Biochemist: The surface this antibody Fv covers is a set of strands and adjoining loops on a DUF3757 domain-containing protein from Pseudomonas.

The target sequence is: MRVLSTALLALFMSGTALAATCPEPKDIKEASTQSTEDGFSGYHYTSADGKWKGFAPNADDKGTKEVQLASLKFVNSQEGSTSTICRYTDAKGGGLSLSSKK

The starting Fv is: VH: QVQLVQSGAEVKKPGASVKVSCKASGYDFFLSYMNWVRQAPRQGLEWMGMIIVEYNLHRYAQKFKDRVTMTRDTSTSTVYMELSSLRSEDTAVYYCARPKSDRPDYEDDDYWGQGTLVTVSS VL: DIVMTQTPLSLSVTPGQPASISCRSSESLLDINGYTVLYWYLHKPGQPPQLLIYLVSNRASGVPDRFSGSGSGTDFTLKISRVEAEDVGVYYCMQKDKHSFTFGGGTKVEIK

The two are predicted to dock like this:
């Protein structure tokens, strides 16, 4: 009998603690109206499946949005102590972070 | 365990600057906001300003806007408050605080540093 | 900036008796989300300030149910149904608008 079953078990079970998969930019939705969070006006963002949430304050006092979803690109992900954080940037350097509770 | 650990007490002369540090641990520092609040002897609590760590955005109280600078270092999970052109009335205990979020769907708690005494005397 | 006015400035209470602290804001504290951004803090000697009540009436984690908040618009009240020795300190209301946060002047609570 082959050793494949032991190696396969070790490969899949012990060595593969996977990070949560960040939503694709196309699956991120912006709230239709502004909100205020901790004294800042801006927009809430959610993934289509509802698992990922974030808030981006407006870039200025004039209500300019921090990000434009149409040009959003994934940057990286990070495991925090209580959540996974997905980071994005748009073509003008605007930033968005989404988090999901672990 | 969430902790906010501030730098030690300082004695300064009028006209100098002070930079107080606040090192955070036990939570997602990048996604957090940080307030700075002070209390002078025999006075109430006074909000100085806040920083949104993720965006490096600042909001300063009008009283301090020309003299205060708040910065952060995400690699060390530390925020800083620098107050320039110190006067005797700036003698106070300075606190950093991570506020509870206003978002009703976000469960967290309010956390405060231990405070940093800054004494301004000639 | 929104001015927060607290009354009384001090309060001397027999243990086990109720206490009531008023806070009035110079403007409505209702934000665009429909939340009233009013908070109560307790500052005990030798300790950092402690959040008691958030968004008018919600107790923060670990805060005993003898503390309650109420109010709307510009008028707010913190009540302690039965004051205990551990409740000694200075109580502050605080507001968060989109320009600045401000604290009330404080109400010192002492035991008779």
């Amino acid at each position: 009998m082959r050793v494949l079953s032991t190696a396969l078990l070790a490969l899949f079970m012990s060595g593969t603690a996977l990070a949560a998969t960040c939503p694709e930019p196309k699956d991120i939705k912006e709230a239709s109206t502004q909100s205020t969070e901790d004294g800042f006006s801006g927009y809430h963002y959610t993934s289509a499946d509802g698992k990922w949430k974030g808030f981006a304050p407006n870039a200025d006092d004039k209500g300019t949005k921090e990000v434009q979803l149409a040009s959003l690109k994934f940057v990286n992900s990070q495991e925090g102590s209580t959540s996974t954080i997905c980071r994005y940037t748009d073509a003008k350097g605007g930033g968005l972070s989404l988090s999901s509770k672990k | 365990q969430v902790q906010l650990v501030q730098s030690g007490a300082e004695v300064k002369k009028p006209g100098a600057s002070v930079k107080v540090s606040c090192k955070a641990s036990g939570y997602d520092f990048f996604l957090s906001y940080m307030n700075w609040v002070r209390q002078a002897p025999r006075q109430g609590l006074e909000w100085m300003g806040m920083i949104i760590v993720e965006y490096n955005l600042h909001r300063y109280a009008q009283k301090f806007k020309d003299r205060v600078t708040m910065t952060r270092d995400t690699s060390t999970s530390t925020v800083y408050m620098e107050l320039s052109s110190l006067r005797s009335e700036d003698t106070a205990v300075y606190y950093c605080a991570r506020p509870k979020s206003d978002r009703p769907d976000y469960e967290d708690d309010d956390y405060w540093g231990q405070g940093t005494l800054v004494t301004v005397s000639s | 900036d929104i001015v927060m006015t607290q009354t009384p400035l001090s309060l001397s209470v027999t243990p086990g008796q109720p206490a009531s602290i008023s806070c009035r804001s110079s403007e409505s504290l209702l934000d665009i989300n429909g939340y009233t951004v009013l908070y109560w803090y307790l500052h005990k000697p030798g300790q950092p300030p402690q959040l008691l009540i958030y968004l008018v009436s919600n107790r923060a984690s670990g805060v005993p149910d003898r503390f309650s908040g109420s109010g709307s618009g510009t008028d707010f009240t913190l009540k302690i149904s039965r004051v205990e020795a551990e409740d000694v300190g200075v109580y502050y209301c605080m507001q968060k608008d989109k320009h600045s946060f401000t604290f009330g002047g404080g109400t010192k609570v002492e035991i008779k």

How should I read the comparisons?

Structural biologist: Every structure and binding effect here is a computed prediction, not a bench measurement. Each mutant is compared with the template, the best design so far. Numbering is sequential along each chain, and antibody residues are marked heavy-chain or light-chain.

Biochemist: What does light-chain N33D, in CDR-L1, do?

Structural biologist: It is predicted to be tolerated, without displacing the template. Like asparagine, the similarly shaped aspartate rests against target S35 and hydrogen-bonds to the T36 backbone, so the added charge seems to matter little.

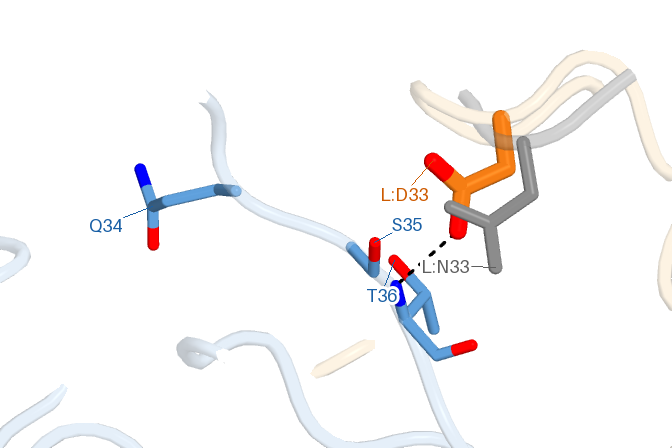
Light-chain N33D, with the old side chain gray, the new one orange, and target Q34, S35 and T36 blue. Here and below, any dashes link polar atoms that lie close in one sampled model; the description keeps to bonds found in a majority of the models.

Biochemist: And heavy-chain R103E, in CDR-H3?

Structural biologist: Computed binding goes down. The arginine lies against target E37, so a glutamate might be repelled, but the mutant cannot be placed reliably enough to confirm that.

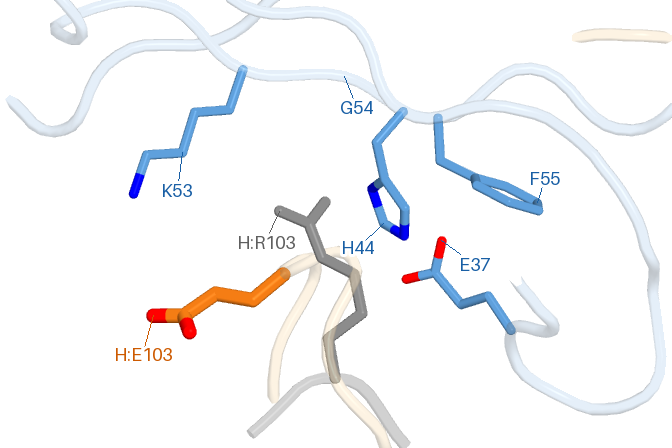
Heavy-chain R103E laid onto the template's pose, near target E37 and H44.

Biochemist: How does heavy-chain F30D fare in CDR-H1?

Structural biologist: It performs about level in silico, and the template stays. Phenylalanine leans on target R87. Aspartate keeps that contact, adding a salt bridge to R87 and a hydrogen bond to target Q78. These may only repay the cost of stripping water from the charge.

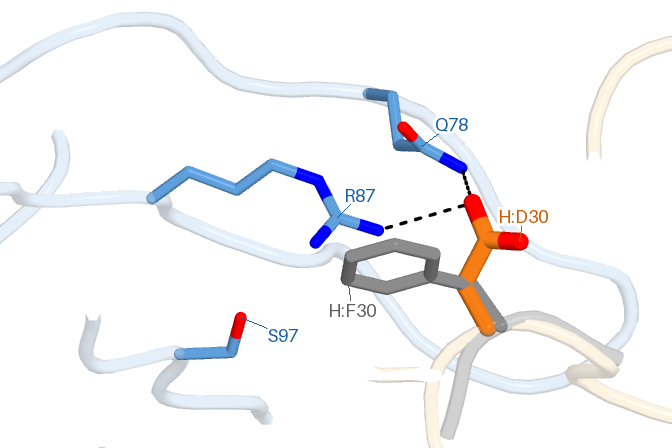
Heavy-chain F30D with target Q78, R87 and S97.

Biochemist: What about heavy-chain S101Q, in CDR-H3?

Structural biologist: That replacement is predicted to impair binding. Serine only grazes target D38. Glutamine may need too much room, but its placement is uncertain and the contacts offer no explanation.

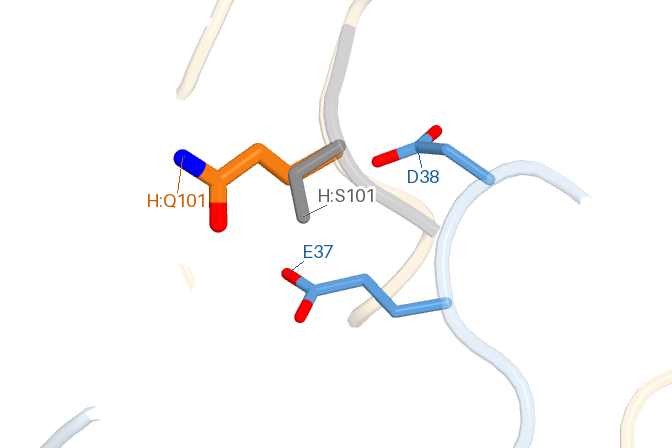
Heavy-chain S101Q laid onto the template's pose, beside target E37 and D38.

Biochemist: And heavy-chain Y55E, in CDR-H2?

Structural biologist: This mutant is less likely to bind, by the model. Tyrosine hydrogen-bonds to the backbone of target F55 and nestles against A56, P57, E66 and G95. No dependable pose emerges for glutamate, which probably cannot supply the ring's broad packing surface.

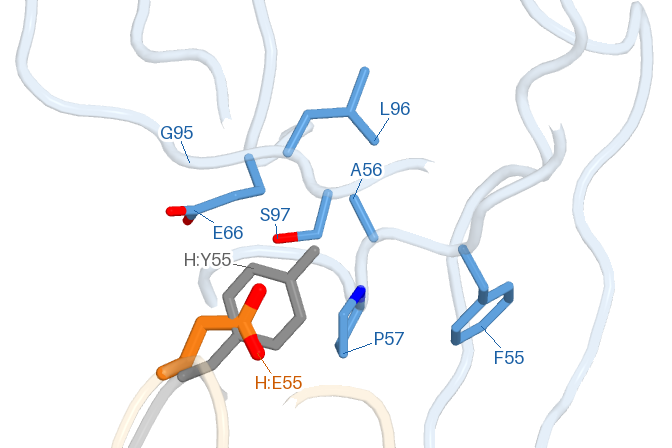
Heavy-chain Y55E among target F55, A56, P57, E66 and G95.

Biochemist: Nearby, what happens with heavy-chain L57V?

Structural biologist: Computed binding holds about steady, and leucine stays. It sits against target P57, whereas valine merely brushes target F40, suggesting that the P57 contact is dispensable.

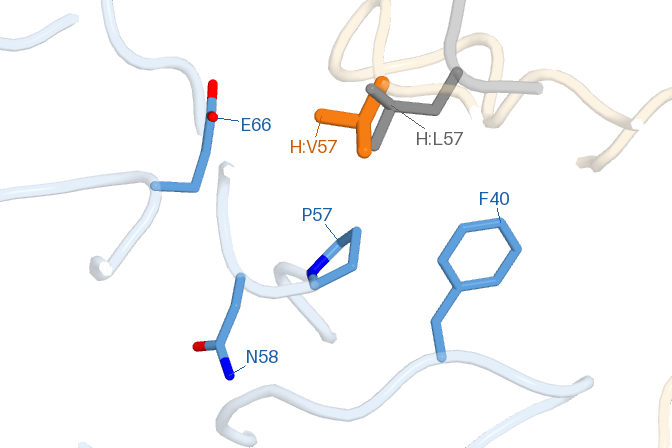
Heavy-chain L57V with target F40 and P57.

Biochemist: What does heavy-chain F30P do?

Structural biologist: It is predicted to improve binding greatly, and becomes the template. Proline settles against target I85 instead of R87. Heavy-chain E54 now meets R87 and forms a salt bridge, while heavy-chain Y55 loses contact with target A56. Phenylalanine and aspartate both engage R87 themselves, so proline may help by freeing it for another partner, and perhaps by stiffening the loop.

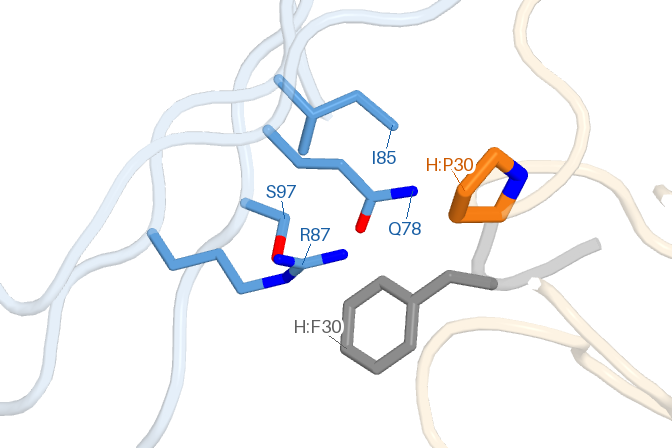
Heavy-chain F30P with target I85 and R87.

Biochemist: On that template, how does heavy-chain R103N compare?

Structural biologist: It is about as likely to bind, by the model, and is not kept. Arginine here rests on target H44, while asparagine only skims E37 and H44. Taken with the glutamate result, this suggests that avoiding negative charge matters more than retaining arginine.

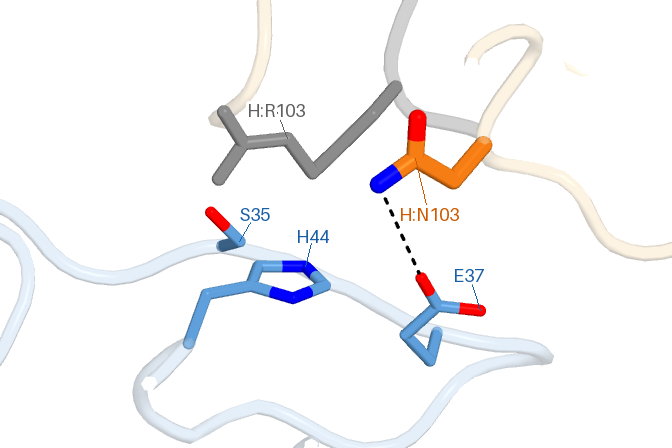
Heavy-chain R103N near target S35, E37 and H44.

Biochemist: And heavy-chain R59W, in CDR-H2?

Structural biologist: It underperforms badly in silico. Both side chains contact target F40, which light-chain H99 now also reaches, but arginine's hydrogen bond to the target G39 backbone disappears. That loss need not be the cause, since a rigid, bulky ring may simply fit worse than a flexible, charged chain.

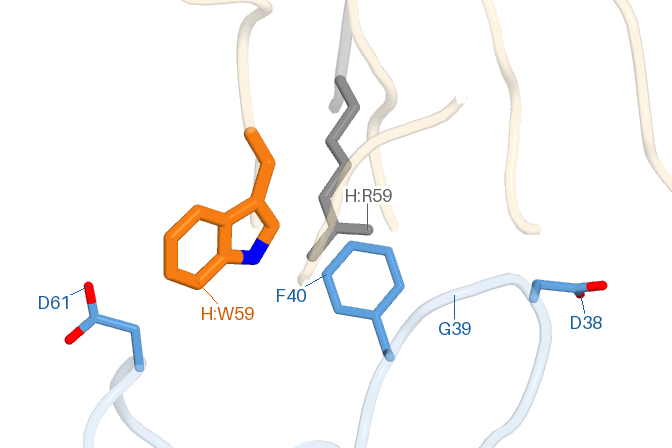
Heavy-chain R59W beside target D38, G39 and F40.

Biochemist: In the same loop, what about heavy-chain E54F?

Structural biologist: It is predicted to be severely damaging. Glutamate makes the salt bridge with target R87 and hydrogen-bonds to S97. The mutant's pose is unresolved, but a phenylalanine side chain can do neither, which plausibly explains the drop.

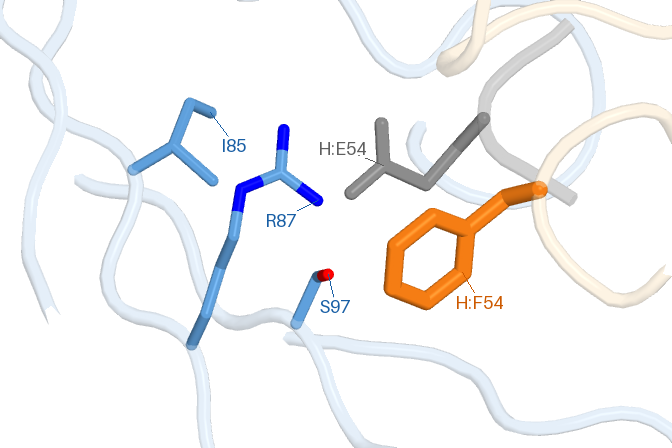
Heavy-chain E54F with target I85, R87 and S97.

Biochemist: And heavy-chain E54D?

Structural biologist: Computed binding goes down, though less steeply. Aspartate retains the salt bridge and hydrogen bond but loses the packing against target S97. The pose shifts, and heavy-chain Y55 regains target A56. Glutamate's reach therefore seems to matter alongside its charge.

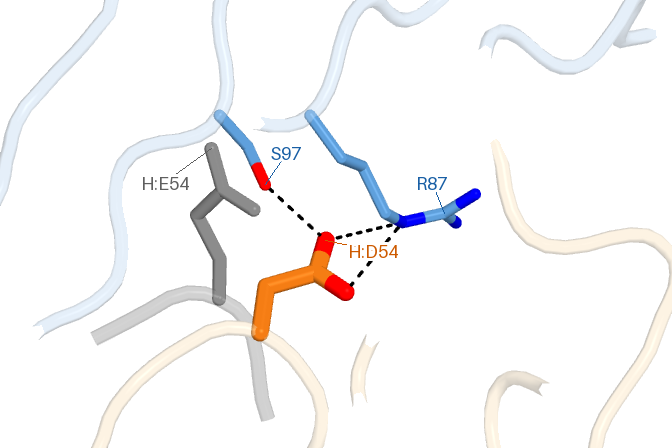
Heavy-chain E54D with target R87 and S97, the old binder laid onto the new pose.

Biochemist: How does light-chain N33Y fare?

Structural biologist: It is predicted to impair binding. In this template, asparagine hydrogen-bonds to target Q34, T36, S41 and the S35 backbone. Tyrosine lies along Q34 to T36 but bonds only to the Q34 and S35 backbones. A compact polar residue, such as asparagine or aspartate, probably fits this polar stretch better.

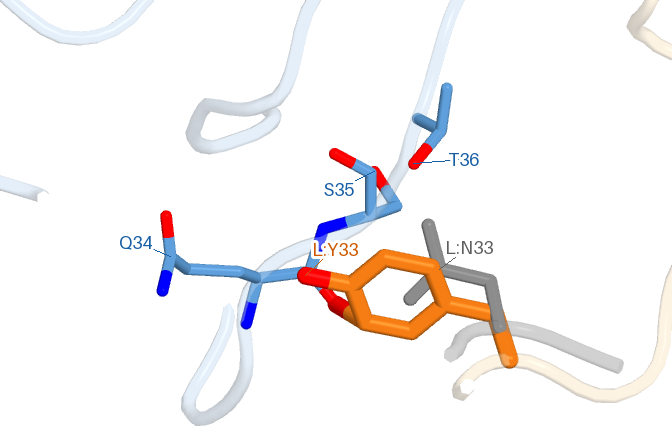
Light-chain N33Y with target Q34, S35 and T36, the old binder laid onto the new pose.

Biochemist: What about heavy-chain H58T, in CDR-H2?

Structural biologist: It outperforms the template in silico and is carried forward. Neither residue makes lasting contact with the target. Elsewhere, heavy-chain D28 gains packing against target T82 and S83, so the benefit may be indirect, by a route the contacts do not reveal.

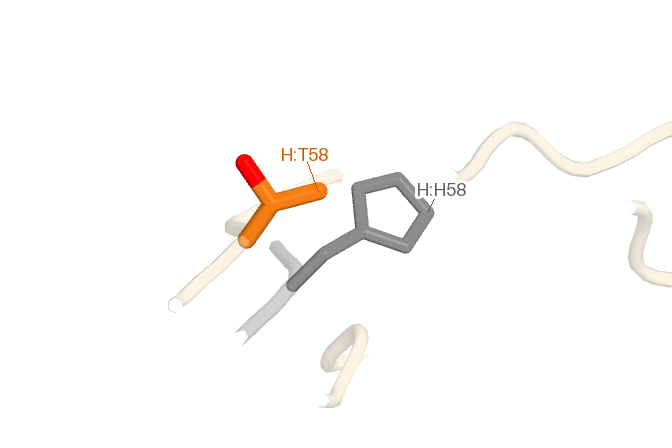
Heavy-chain H58T, with no target residue close enough to draw.

Biochemist: And next door, heavy-chain L57Y?

Structural biologist: By the model, it is less likely to bind. Leucine now touches target F40 and P57, whereas tyrosine keeps only F40. Heavy-chain Y55 loses its bond to the target F55 backbone and its contact with L96. Heavy-chain Y33 and P99 pick up target F40 and D38 respectively, without making up the difference. Since valine is tolerated on the starting design, extra bulk disturbing heavy-chain Y55 is a plausible cause.

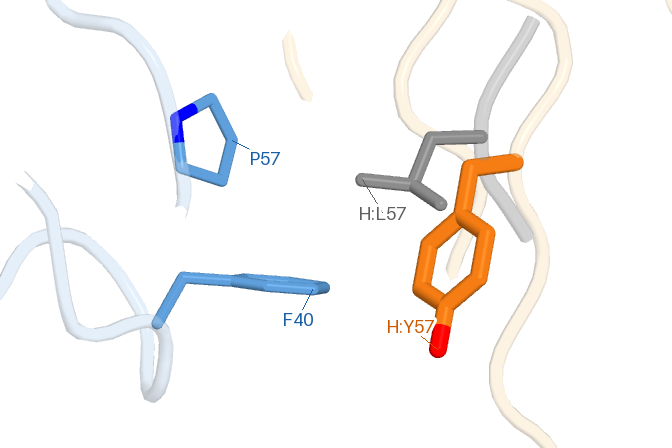
Heavy-chain L57Y with target F40 and P57.

Biochemist: What does heavy-chain D28S do in CDR-H1?

Structural biologist: Computed binding goes down sharply. Aspartate nests against the target's G80 to S83 segment, hydrogen-bonding to the backbones and side chains of S81, T82 and S83. Serine manages only a bond from its own backbone to T82 and another to the S83 backbone. Heavy-chain Y55 also loses target L96. A hydroxyl apparently cannot sustain the carboxylate's network.

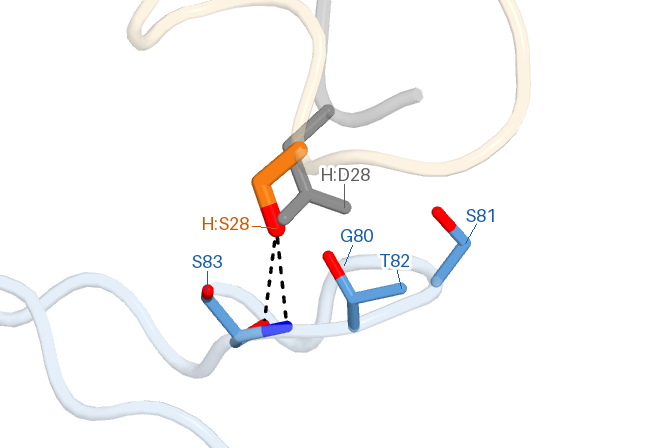
Heavy-chain D28S beside target G80, S81, T82 and S83.

Biochemist: And heavy-chain D28G?

Structural biologist: It too is predicted to be severely damaging. The network vanishes, and glycine hardly reaches target Q78 and I85. Heavy-chain P30, M50 and I52 gain contacts, but heavy-chain L31 and E54 lose packing against target S99 and R87 respectively, and heavy-chain Y55 loses its bond to the target F55 backbone. The aspartate may thus help position the wider interface.

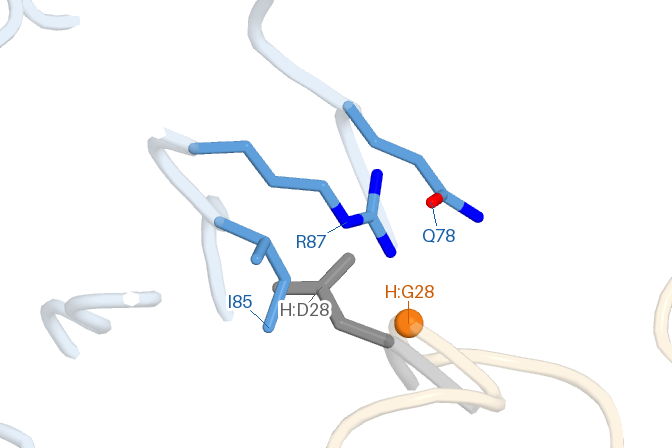
Heavy-chain D28G with target Q78, I85 and R87, the old binder laid onto the new pose.

Biochemist: How does light-chain S100P, in CDR-L3, compare?

Structural biologist: It is predicted to be advantageous and becomes the template. Neither residue touches the target consistently, but neighbouring light-chain H99 now bonds to the target D38 backbone and rests against G39. Heavy-chain R103 gains a salt bridge with target E37. Meanwhile, heavy-chain D28 loses packing against target S83, and heavy-chain R59 loses its bond to target G39. Proline may help by shaping the loop.

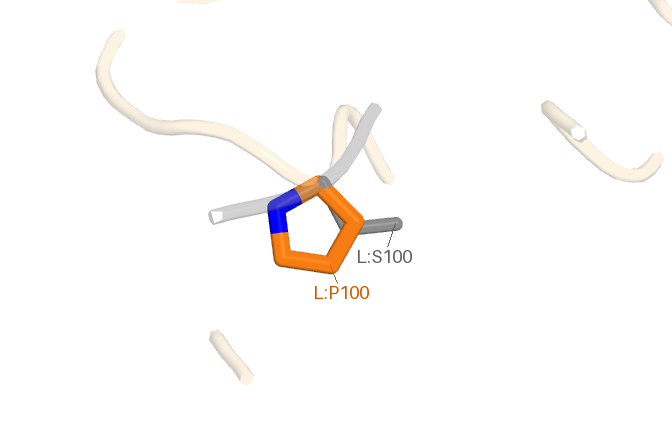
Light-chain S100P, with no target residue close enough to draw.

Biochemist: Which design comes out best overall?

Structural biologist: The one combining heavy-chain F30P and H58T with light-chain S100P. It far outperforms the start in silico, and its interface is predicted with confidence.

Its sequence is: VH: QVQLVQSGAEVKKPGASVKVSCKASGYDFPLSYMNWVRQAPRQGLEWMGMIIVEYNLTRYAQKFKDRVTMTRDTSTSTVYMELSSLRSEDTAVYYCARPKSDRPDYEDDDYWGQGTLVTVSS VL: DIVMTQTPLSLSVTPGQPASISCRSSESLLDINGYTVLYWYLHKPGQPPQLLIYLVSNRASGVPDRFSGSGSGTDFTLKISRVEAEDVGVYYCMQKDKHPFTFGGGTKVEIK

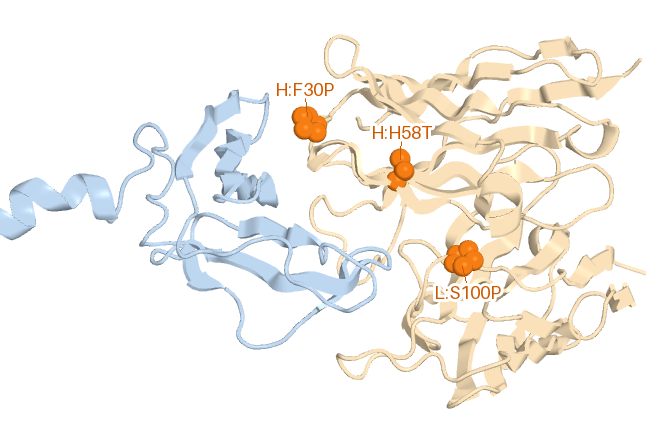
The final complex, with the target pale blue, the binder pale orange, and heavy-chain F30P and H58T and light-chain S100P as orange spheres.

Biochemist: So what does this target want from a binder?

Structural biologist: The predictions favor acidic anchors: heavy-chain D28 for target S81 to S83, and heavy-chain E54, at glutamate's full length, for target R87 and S97. They also favor aromatic heavy-chain Y55 against target P57, a modest aliphatic residue at heavy-chain 57, arginine over tryptophan at heavy-chain 59 beside target F40, and a compact polar residue at light-chain 33. Prolines at heavy-chain 30 and light-chain 100, and threonine at heavy-chain 58, appear to help other residues engage. The predictions argue against shortening either acidic anchor, placing glutamate at heavy-chain 55 or 103 or glutamine at heavy-chain 101, and introducing large rings at heavy-chain 54, 57 or 59 or light-chain 33.